# Tuning a nanobody against arthropod Protein SCAI

Target, Protein SCAI from Arthropoda: MCFFYPTEQLQHNGSLFTLFLHSPLTAFCLICNILTVKMHLWERANSYVDRFITEASRLFTSKVKPDVSYIQFFGDDFLRLLLLRYVFCHVVLRHHRAFVGEQYLPRCQPPLPLASFLDEISLKKYVRELAKHLDVLSHFENFE

Starting nanobody, numbered sequentially: EVQLVESGGGLVQAGGSLRLSCVASGIDIEFGFLAWYRQPPGNERDWVATIVATYTKYADSVKGRFTVSRDNAKNTLYLQMNSLEPEDTATYYCWDIEGNIWGQGTLVTVSS

Predicted starting complex, target first:
Amino acid sequence: MCFFYPTEQLQHNGSLFTLFLHSPLTAFCLICNILTVKMHLWERANSYVDRFITEASRLFTSKVKPDVSYIQFFGDDFLRLLLLRYVFCHVVLRHHRAFVGEQYLPRCQPPLPLASFLDEISLKKYVRELAKHLDVLSHFENFE
Amino acid sequence: EVQLVESGGGLVQAGGSLRLSCVASGIDIEFGFLAWYRQPPGNERDWVATIVATYTKYADSVKGRFTVSRDNAKNTLYLQMNSLEPEDTATYYCWDIEGNIWGQGTLVTVSS
Repeated sequence: MCFFYPTEQLQHNGSLFTLFLHSPLTAFCLICNILTVKMHLWERANSYVDRFITEASRLFTSKVKPDVSYIQFFGDDFLRLLLLRYVFCHVVLRHHRAFVGEQYLPRCQPPLPLASFLDEISLKKYVRELAKHLDVLSHFENFE
Repeated sequence: EVQLVESGGGLVQAGGSLRLSCVASGIDIEFGFLAWYRQPPGNERDWVATIVATYTKYADSVKGRFTVSRDNAKNTLYLQMNSLEPEDTATYYCWDIEGNIWGQGTLVTVSS
């Protein structure tokens, strides 16, 4: 059985993890203290999130050997989207200055078989470009 | 179709209080990225407060005096305004940021 959950310290941030799964761009804006955004900036920002999700999906299928549990999980549109949004949350929080340490990172059970997948340069690139687009690079670190 | 309808504005004496309401339809206010803005006469709209999930943020000019909240059962966003000052006079709008939908506004006039 697969599920995604916040760690204890992440839970102390209220419903932030749930917000990342429901509305990833909104959650990103919240942790970057973006209180409002012009519509054209919002639409472009959403395109960066969409590109992240697409790249994460590609990486997962290309780097995961045929594992029946993950193939079945990935075959459901809703569960696939939750997994990819979990990946987005993890990569974003991993590089956000306010969420330093493993105690702030969300987890999944069973553990993802591709720990290096979460550190992939292409995923970090899209988070960096999103942060650059919204002028919040200063909130983040270690994109290299 | 998403609609936001503000109400509760009126004339109030300095130091008084008002509670504004914004009734939403077509969106689920619980997960909304929602804000209150105000437009003083002859000026541009100024940000007042934002609510996202359980998180709230306020403009410095209203901190400690204004409180934003919501009632998910009524799908309604509230702005409780206390210790009102003449500079709070404005038309108040609620805004759904994700959908870029504005309400029609409700006028608040604070007399000295």

All structures and effects described here are computed predictions rather than measurements, and real binding may differ.

## Mutant 1

Problem: The binder's CDR3 residue Asn100 rests against target Met39. What does Asn100 to Gly do?

Solution: Computed binding goes up, and this mutant becomes the current lead. Gly100 only grazes Met39, suggesting that a polar amide was a poor neighbour for that hydrophobic side chain.

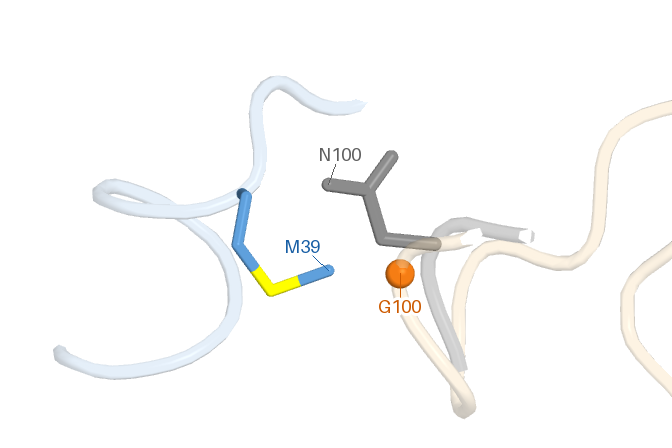
Asn100 to Gly beside Met39, with the old side chain gray, the new residue orange and the target blue. Only one of the repeated predictions is pictured each time, with dashes for its possible hydrogen bonds; the discussion ignores those that don't recur across predictions.

## Mutant 2

Problem: In CDR2, Tyr55 touches target Leu30 and hydrogen-bonds to the backbone of target Asn13. How does Tyr55 to Arg fare?

Solution: The mutant is expected to be a stronger binder and is carried forward. Arg55 still touches Leu30 but hydrogen-bonds to target Asn33. Its hydrocarbon stem and polar tip plausibly suit this mixed surface.

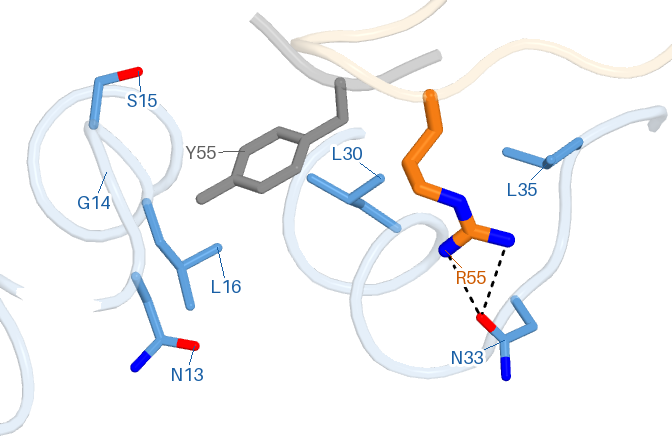
Tyr55 to Arg near target Asn13, Leu30 and Asn33.

## Mutant 3

Problem: Binder Phe33, in CDR1, nestles among target Thr26, Cys29, Leu35, Val37 and Trp42. What follows from Phe33 to Pro?

Solution: Computed binding drops sharply, so Phe33 stays. No reliable bound arrangement emerges. Proline probably cannot span this patch and may distort the backbone.

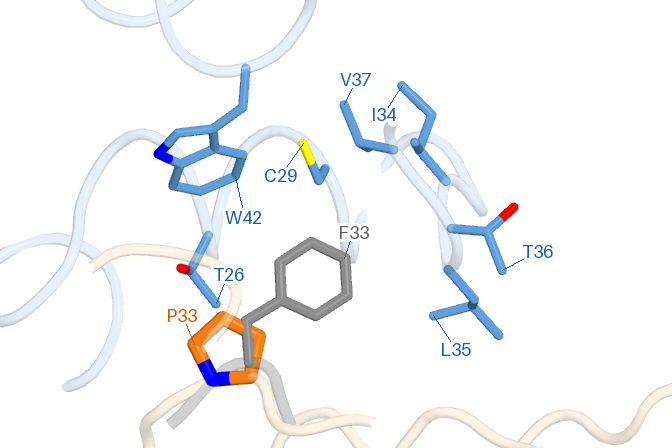
Phe33 to Pro, overlaid on the earlier pose, near target Cys29 and Trp42.

## Mutant 4

Problem: Binder Arg55 touches target Leu30 and hydrogen-bonds to target Asn33. What happens with Arg55 to Phe?

Solution: A weaker binder is expected, and Arg55 remains. Phe55 meets target Asn13, Gly14, Leu16 and Leu30 but cannot hydrogen-bond to Asn33. Contacts shift elsewhere too: binder Val52 gains target Leu19, while binder Phe33's packing and Thr50's hydrogen bond with target Leu35 disappear. An aromatic ring here may draw the binder into a less favorable position.

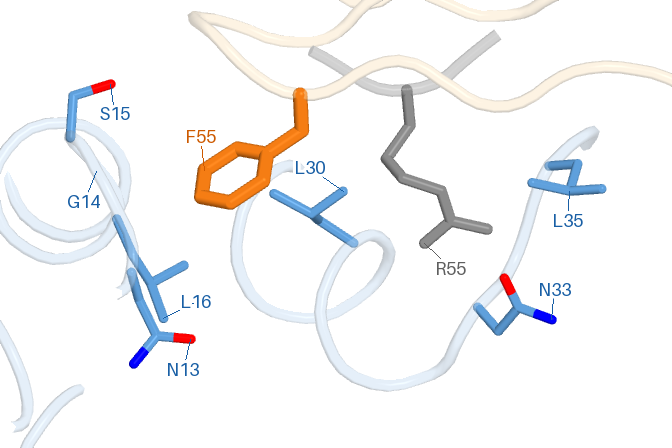
Arg55 to Phe near target Asn13, Leu16, Leu30 and Asn33.

## Mutant 5

Problem: Asp28 in CDR1 just brushes target His22. Does Asp28 to Glu matter?

Solution: Computed binding is essentially unchanged, and Asp28 is retained. The longer acid also merely brushes His22, so this position seems peripheral.

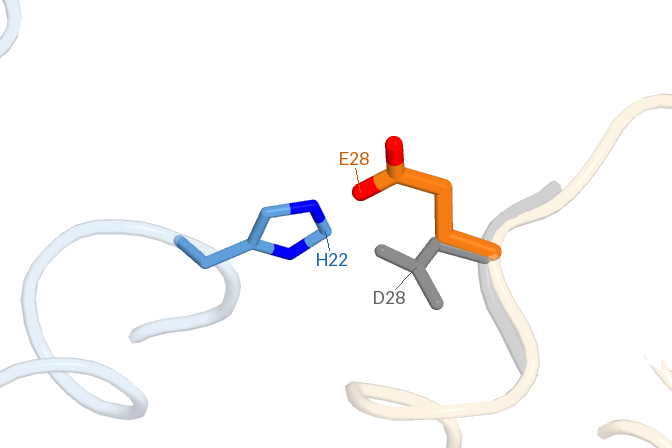
Asp28 to Glu beside target His22.

## Mutant 6

Problem: Phe31 in CDR1 lies against the target's helical residues Thr18, Leu19 and His22. What does Phe31 to Val do?

Solution: Computed binding goes down, so Phe31 is kept. Valine holds Leu19 and His22 but loses Thr18, probably because it covers less of the helix.

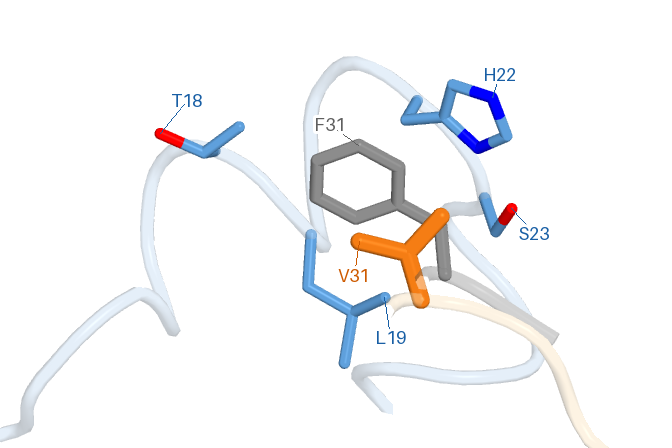
Phe31 to Val near target Thr18, Leu19 and His22.

## Mutant 7

Problem: Binder Phe33 spans target Thr26, Cys29, Leu35, Val37 and Trp42. How does Phe33 to Leu compare?

Solution: This is expected to be a much weaker binder and is set aside. Leucine only skims target Thr26, Cys29, Ile34, Leu35 and Trp42. Hydrophobicity alone appears insufficient without suitable reach and shape.

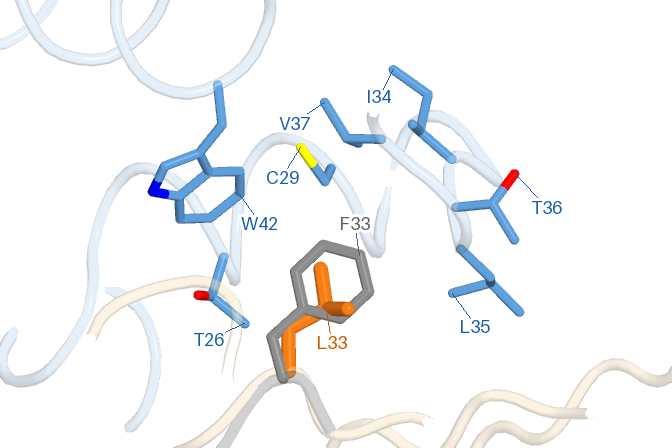
Phe33 to Leu near target Thr26, Leu35 and Trp42.

## Mutant 8

Problem: With binder Phe33 still on that patch, what comes of Phe33 to Met?

Solution: Computed binding holds about level, and the current lead keeps Phe33. Methionine presses against target Cys29 and Trp42. Its flexible, unbranched chain may reach where leucine's cannot, so a ring seems optional.

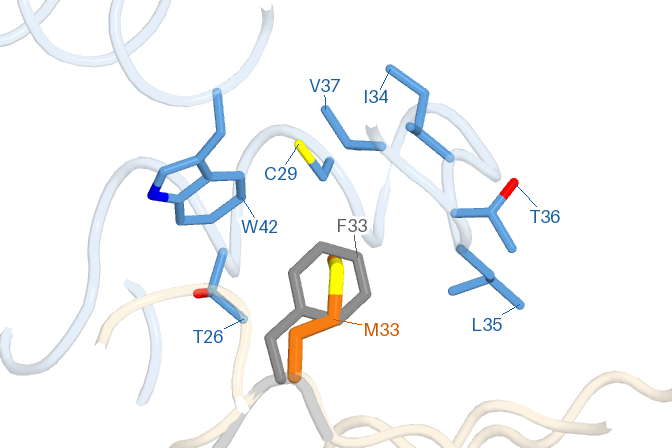
Phe33 to Met near target Cys29 and Trp42.

## Mutant 9

Problem: Glu98 in CDR3 hydrogen-bonds to target Ser23 and Thr26 and leans on target Trp42. What is the effect of Glu98 to Tyr?

Solution: Computed binding falls steeply, and Glu98 stays. Tyrosine touches Ser23 and Trp42 but makes neither hydrogen bond. Binder Ile97 loses target Val37 while gaining a backbone hydrogen bond to Trp42, and binder Val52 gains target Leu35. These additions apparently cannot replace a carboxylate paired with the target's hydroxyl-bearing residues.

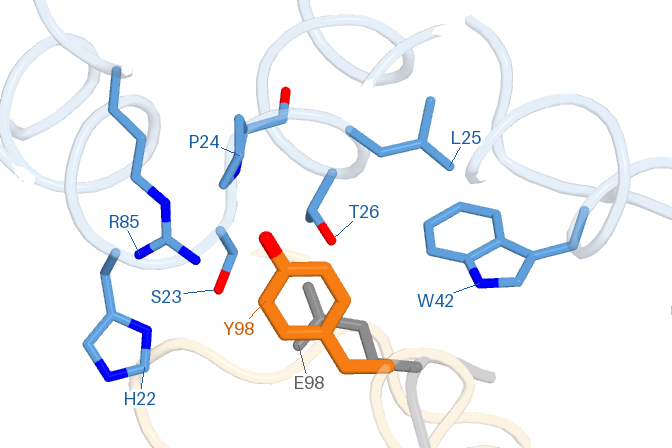
Glu98 to Tyr near target Ser23, Thr26 and Trp42.

## Mutant 10

Problem: Gly99 in CDR3 has no consistent contact with the target. What might Gly99 to Thr change?

Solution: A stronger binder is expected, making this the current lead. Thr99 only grazes target Met39, which hardly explains the gain. Replacing flexible glycine might steady the loop.

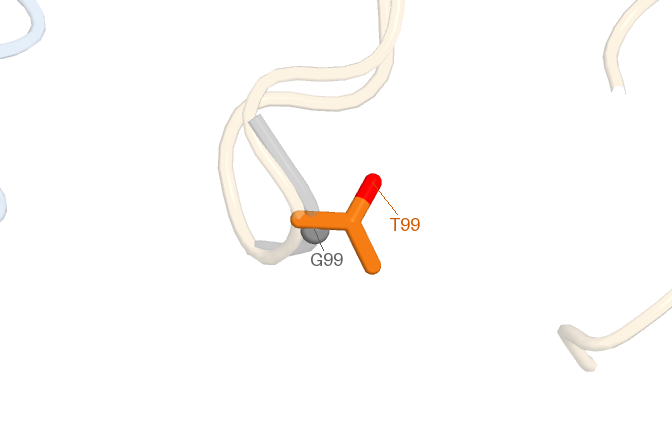
Gly99 to Thr, with no target residue close enough to draw.

## Mutant 11

Problem: Binder Phe33 covers the patch around target Cys29 and Trp42. How does Phe33 to Ser turn out?

Solution: The mutant is expected to bind far more weakly and is dropped. It cannot be placed reliably on the target. Small, polar serine presumably leaves this largely hydrophobic patch unfilled.

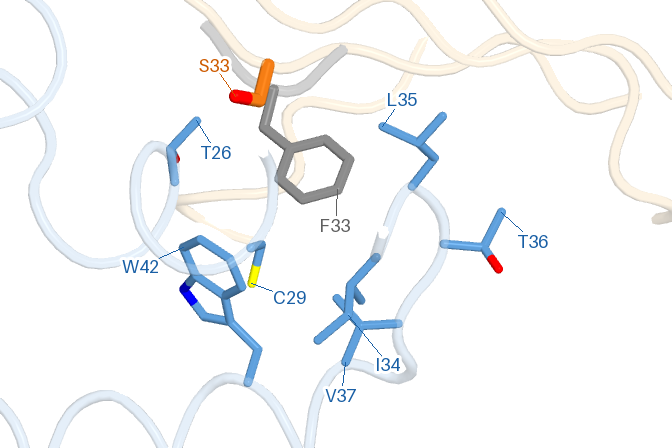
Phe33 to Ser, overlaid on the earlier pose, near target Cys29 and Trp42.

## Mutant 12

Problem: Ile97 in CDR3 contacts target Val37 and Trp42. What about Ile97 to Leu?

Solution: Predicted binding is about the same, so Ile97 remains. Leucine keeps both contacts and adds target Met39, suggesting that either hydrophobic shape fits.

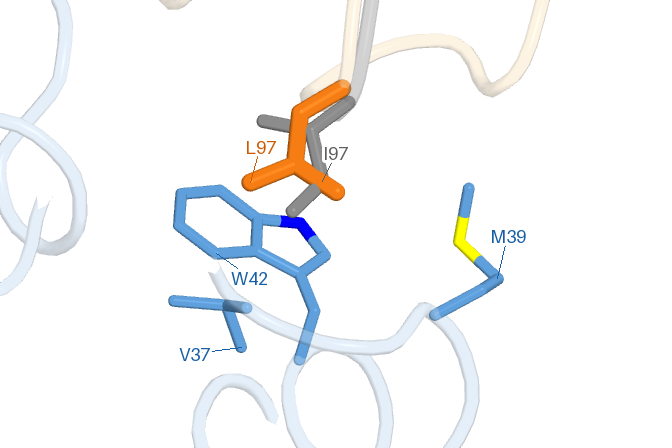
Ile97 to Leu near target Val37, Met39 and Trp42.

## Mutant 13

Problem: Binder Glu98 hydrogen-bonds to target Ser23 and Thr26 while touching target Trp42. What does Glu98 to Leu bring?

Solution: Computed binding goes far down, and the substitution is discarded. No dependable complex is predicted. Leucine's side chain cannot hydrogen-bond, which again points to the carboxylate's importance.

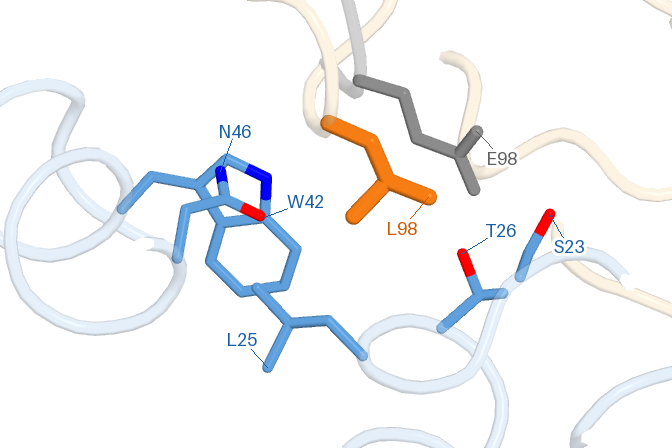
Glu98 to Leu near target Ser23, Thr26 and Trp42.

## Mutant 14

Problem: Binder Thr99 lightly touches target Met39. How does Thr99 to Phe perform?

Solution: Expected binding stays much the same, and Thr99 is kept. Phenylalanine finds no lasting target contact, consistent with this position acting through the loop's backbone.

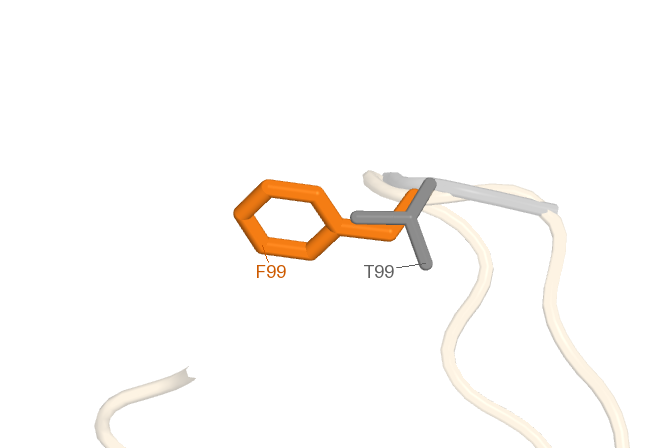
Thr99 to Phe, with no target residue near enough to show.

## Mutant 15

Problem: Thr50 in CDR2 sits against target Leu35 and hydrogen-bonds to its backbone. What results from Thr50 to Leu?

Solution: A far weaker binder is expected, so Thr50 stays. The prediction settles on no convincing complex. Leucine lacks the hydrogen-bonding hydroxyl, and its bulk may crowd the target loop.

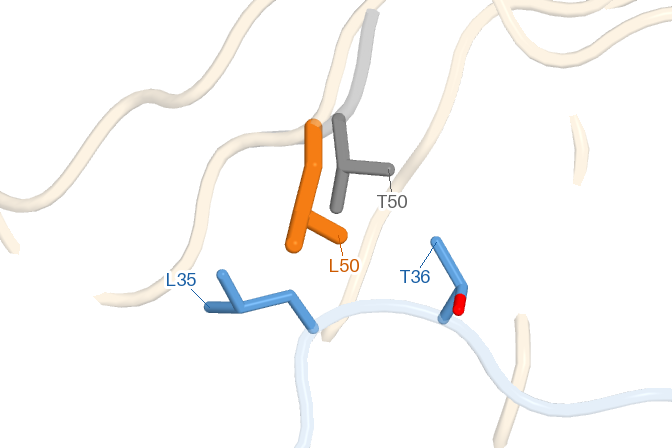
Thr50 to Leu beside target Leu35 and Thr36.

## Mutant 16

Problem: Trp95 in CDR3 rests on target Met39. What does Trp95 to Met do?

Solution: Computed binding declines, and Trp95 is retained. Met95 makes no persistent target contact, and binder Ile97 loses target Val37. The broad ring may both cover Met39 and support its own loop.

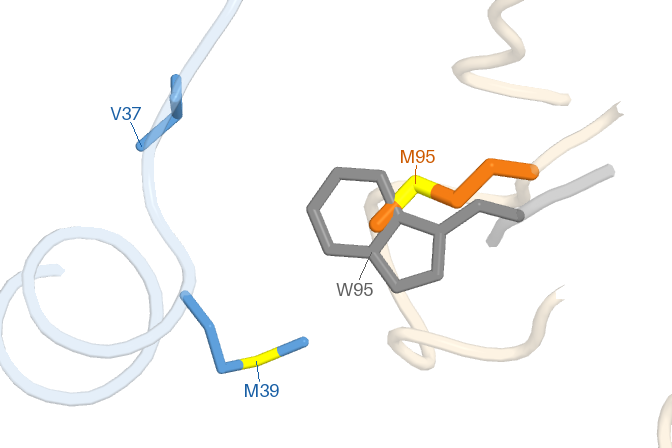
Trp95 to Met near target Val37 and Met39.

## What the predictions favor

The best design combines Tyr55 to Arg, Gly99 to Thr and Asn100 to Gly. It is expected to be a much stronger binder than the starting nanobody, with moderate confidence in its predicted interface.

Final sequence: EVQLVESGGGLVQAGGSLRLSCVASGIDIEFGFLAWYRQPPGNERDWVATIVATRTKYADSVKGRFTVSRDNAKNTLYLQMNSLEPEDTATYYCWDIETGIWGQGTLVTVSS

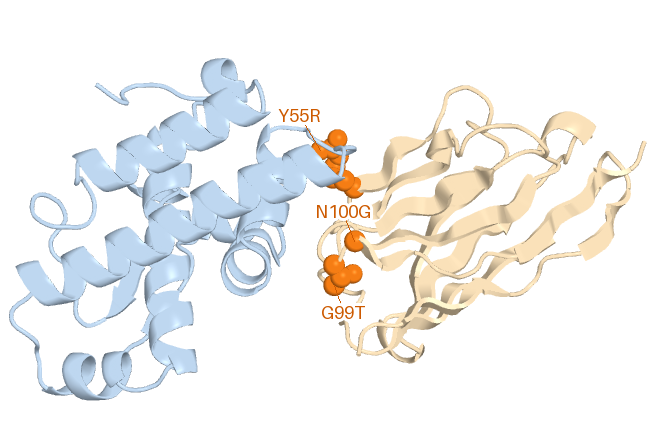
The final complex, with the target pale blue, the binder pale orange and the changed side chains as orange spheres.

The predictions favor hydrophobic coverage flanked by specific hydrogen bonds. Binder position 33 needs a far-reaching nonpolar side chain, Phe or Met, against target Cys29 and Trp42. Large aromatics suit binder positions 31 and 95, while either Ile or Leu serves at 97.

The preferred polar anchors are binder Glu98 for target Ser23 and Thr26, binder Thr50 for the backbone of target Leu35, and binder Arg55 for target Asn33. In CDR3, Thr or Phe at 99 and Gly at 100 are favored despite little direct contact.

The predictions argue against Pro, Ser or Leu at binder position 33, against shrinking the aromatics at 31 and 95, and against trading the polar anchors for hydrophobic bulk.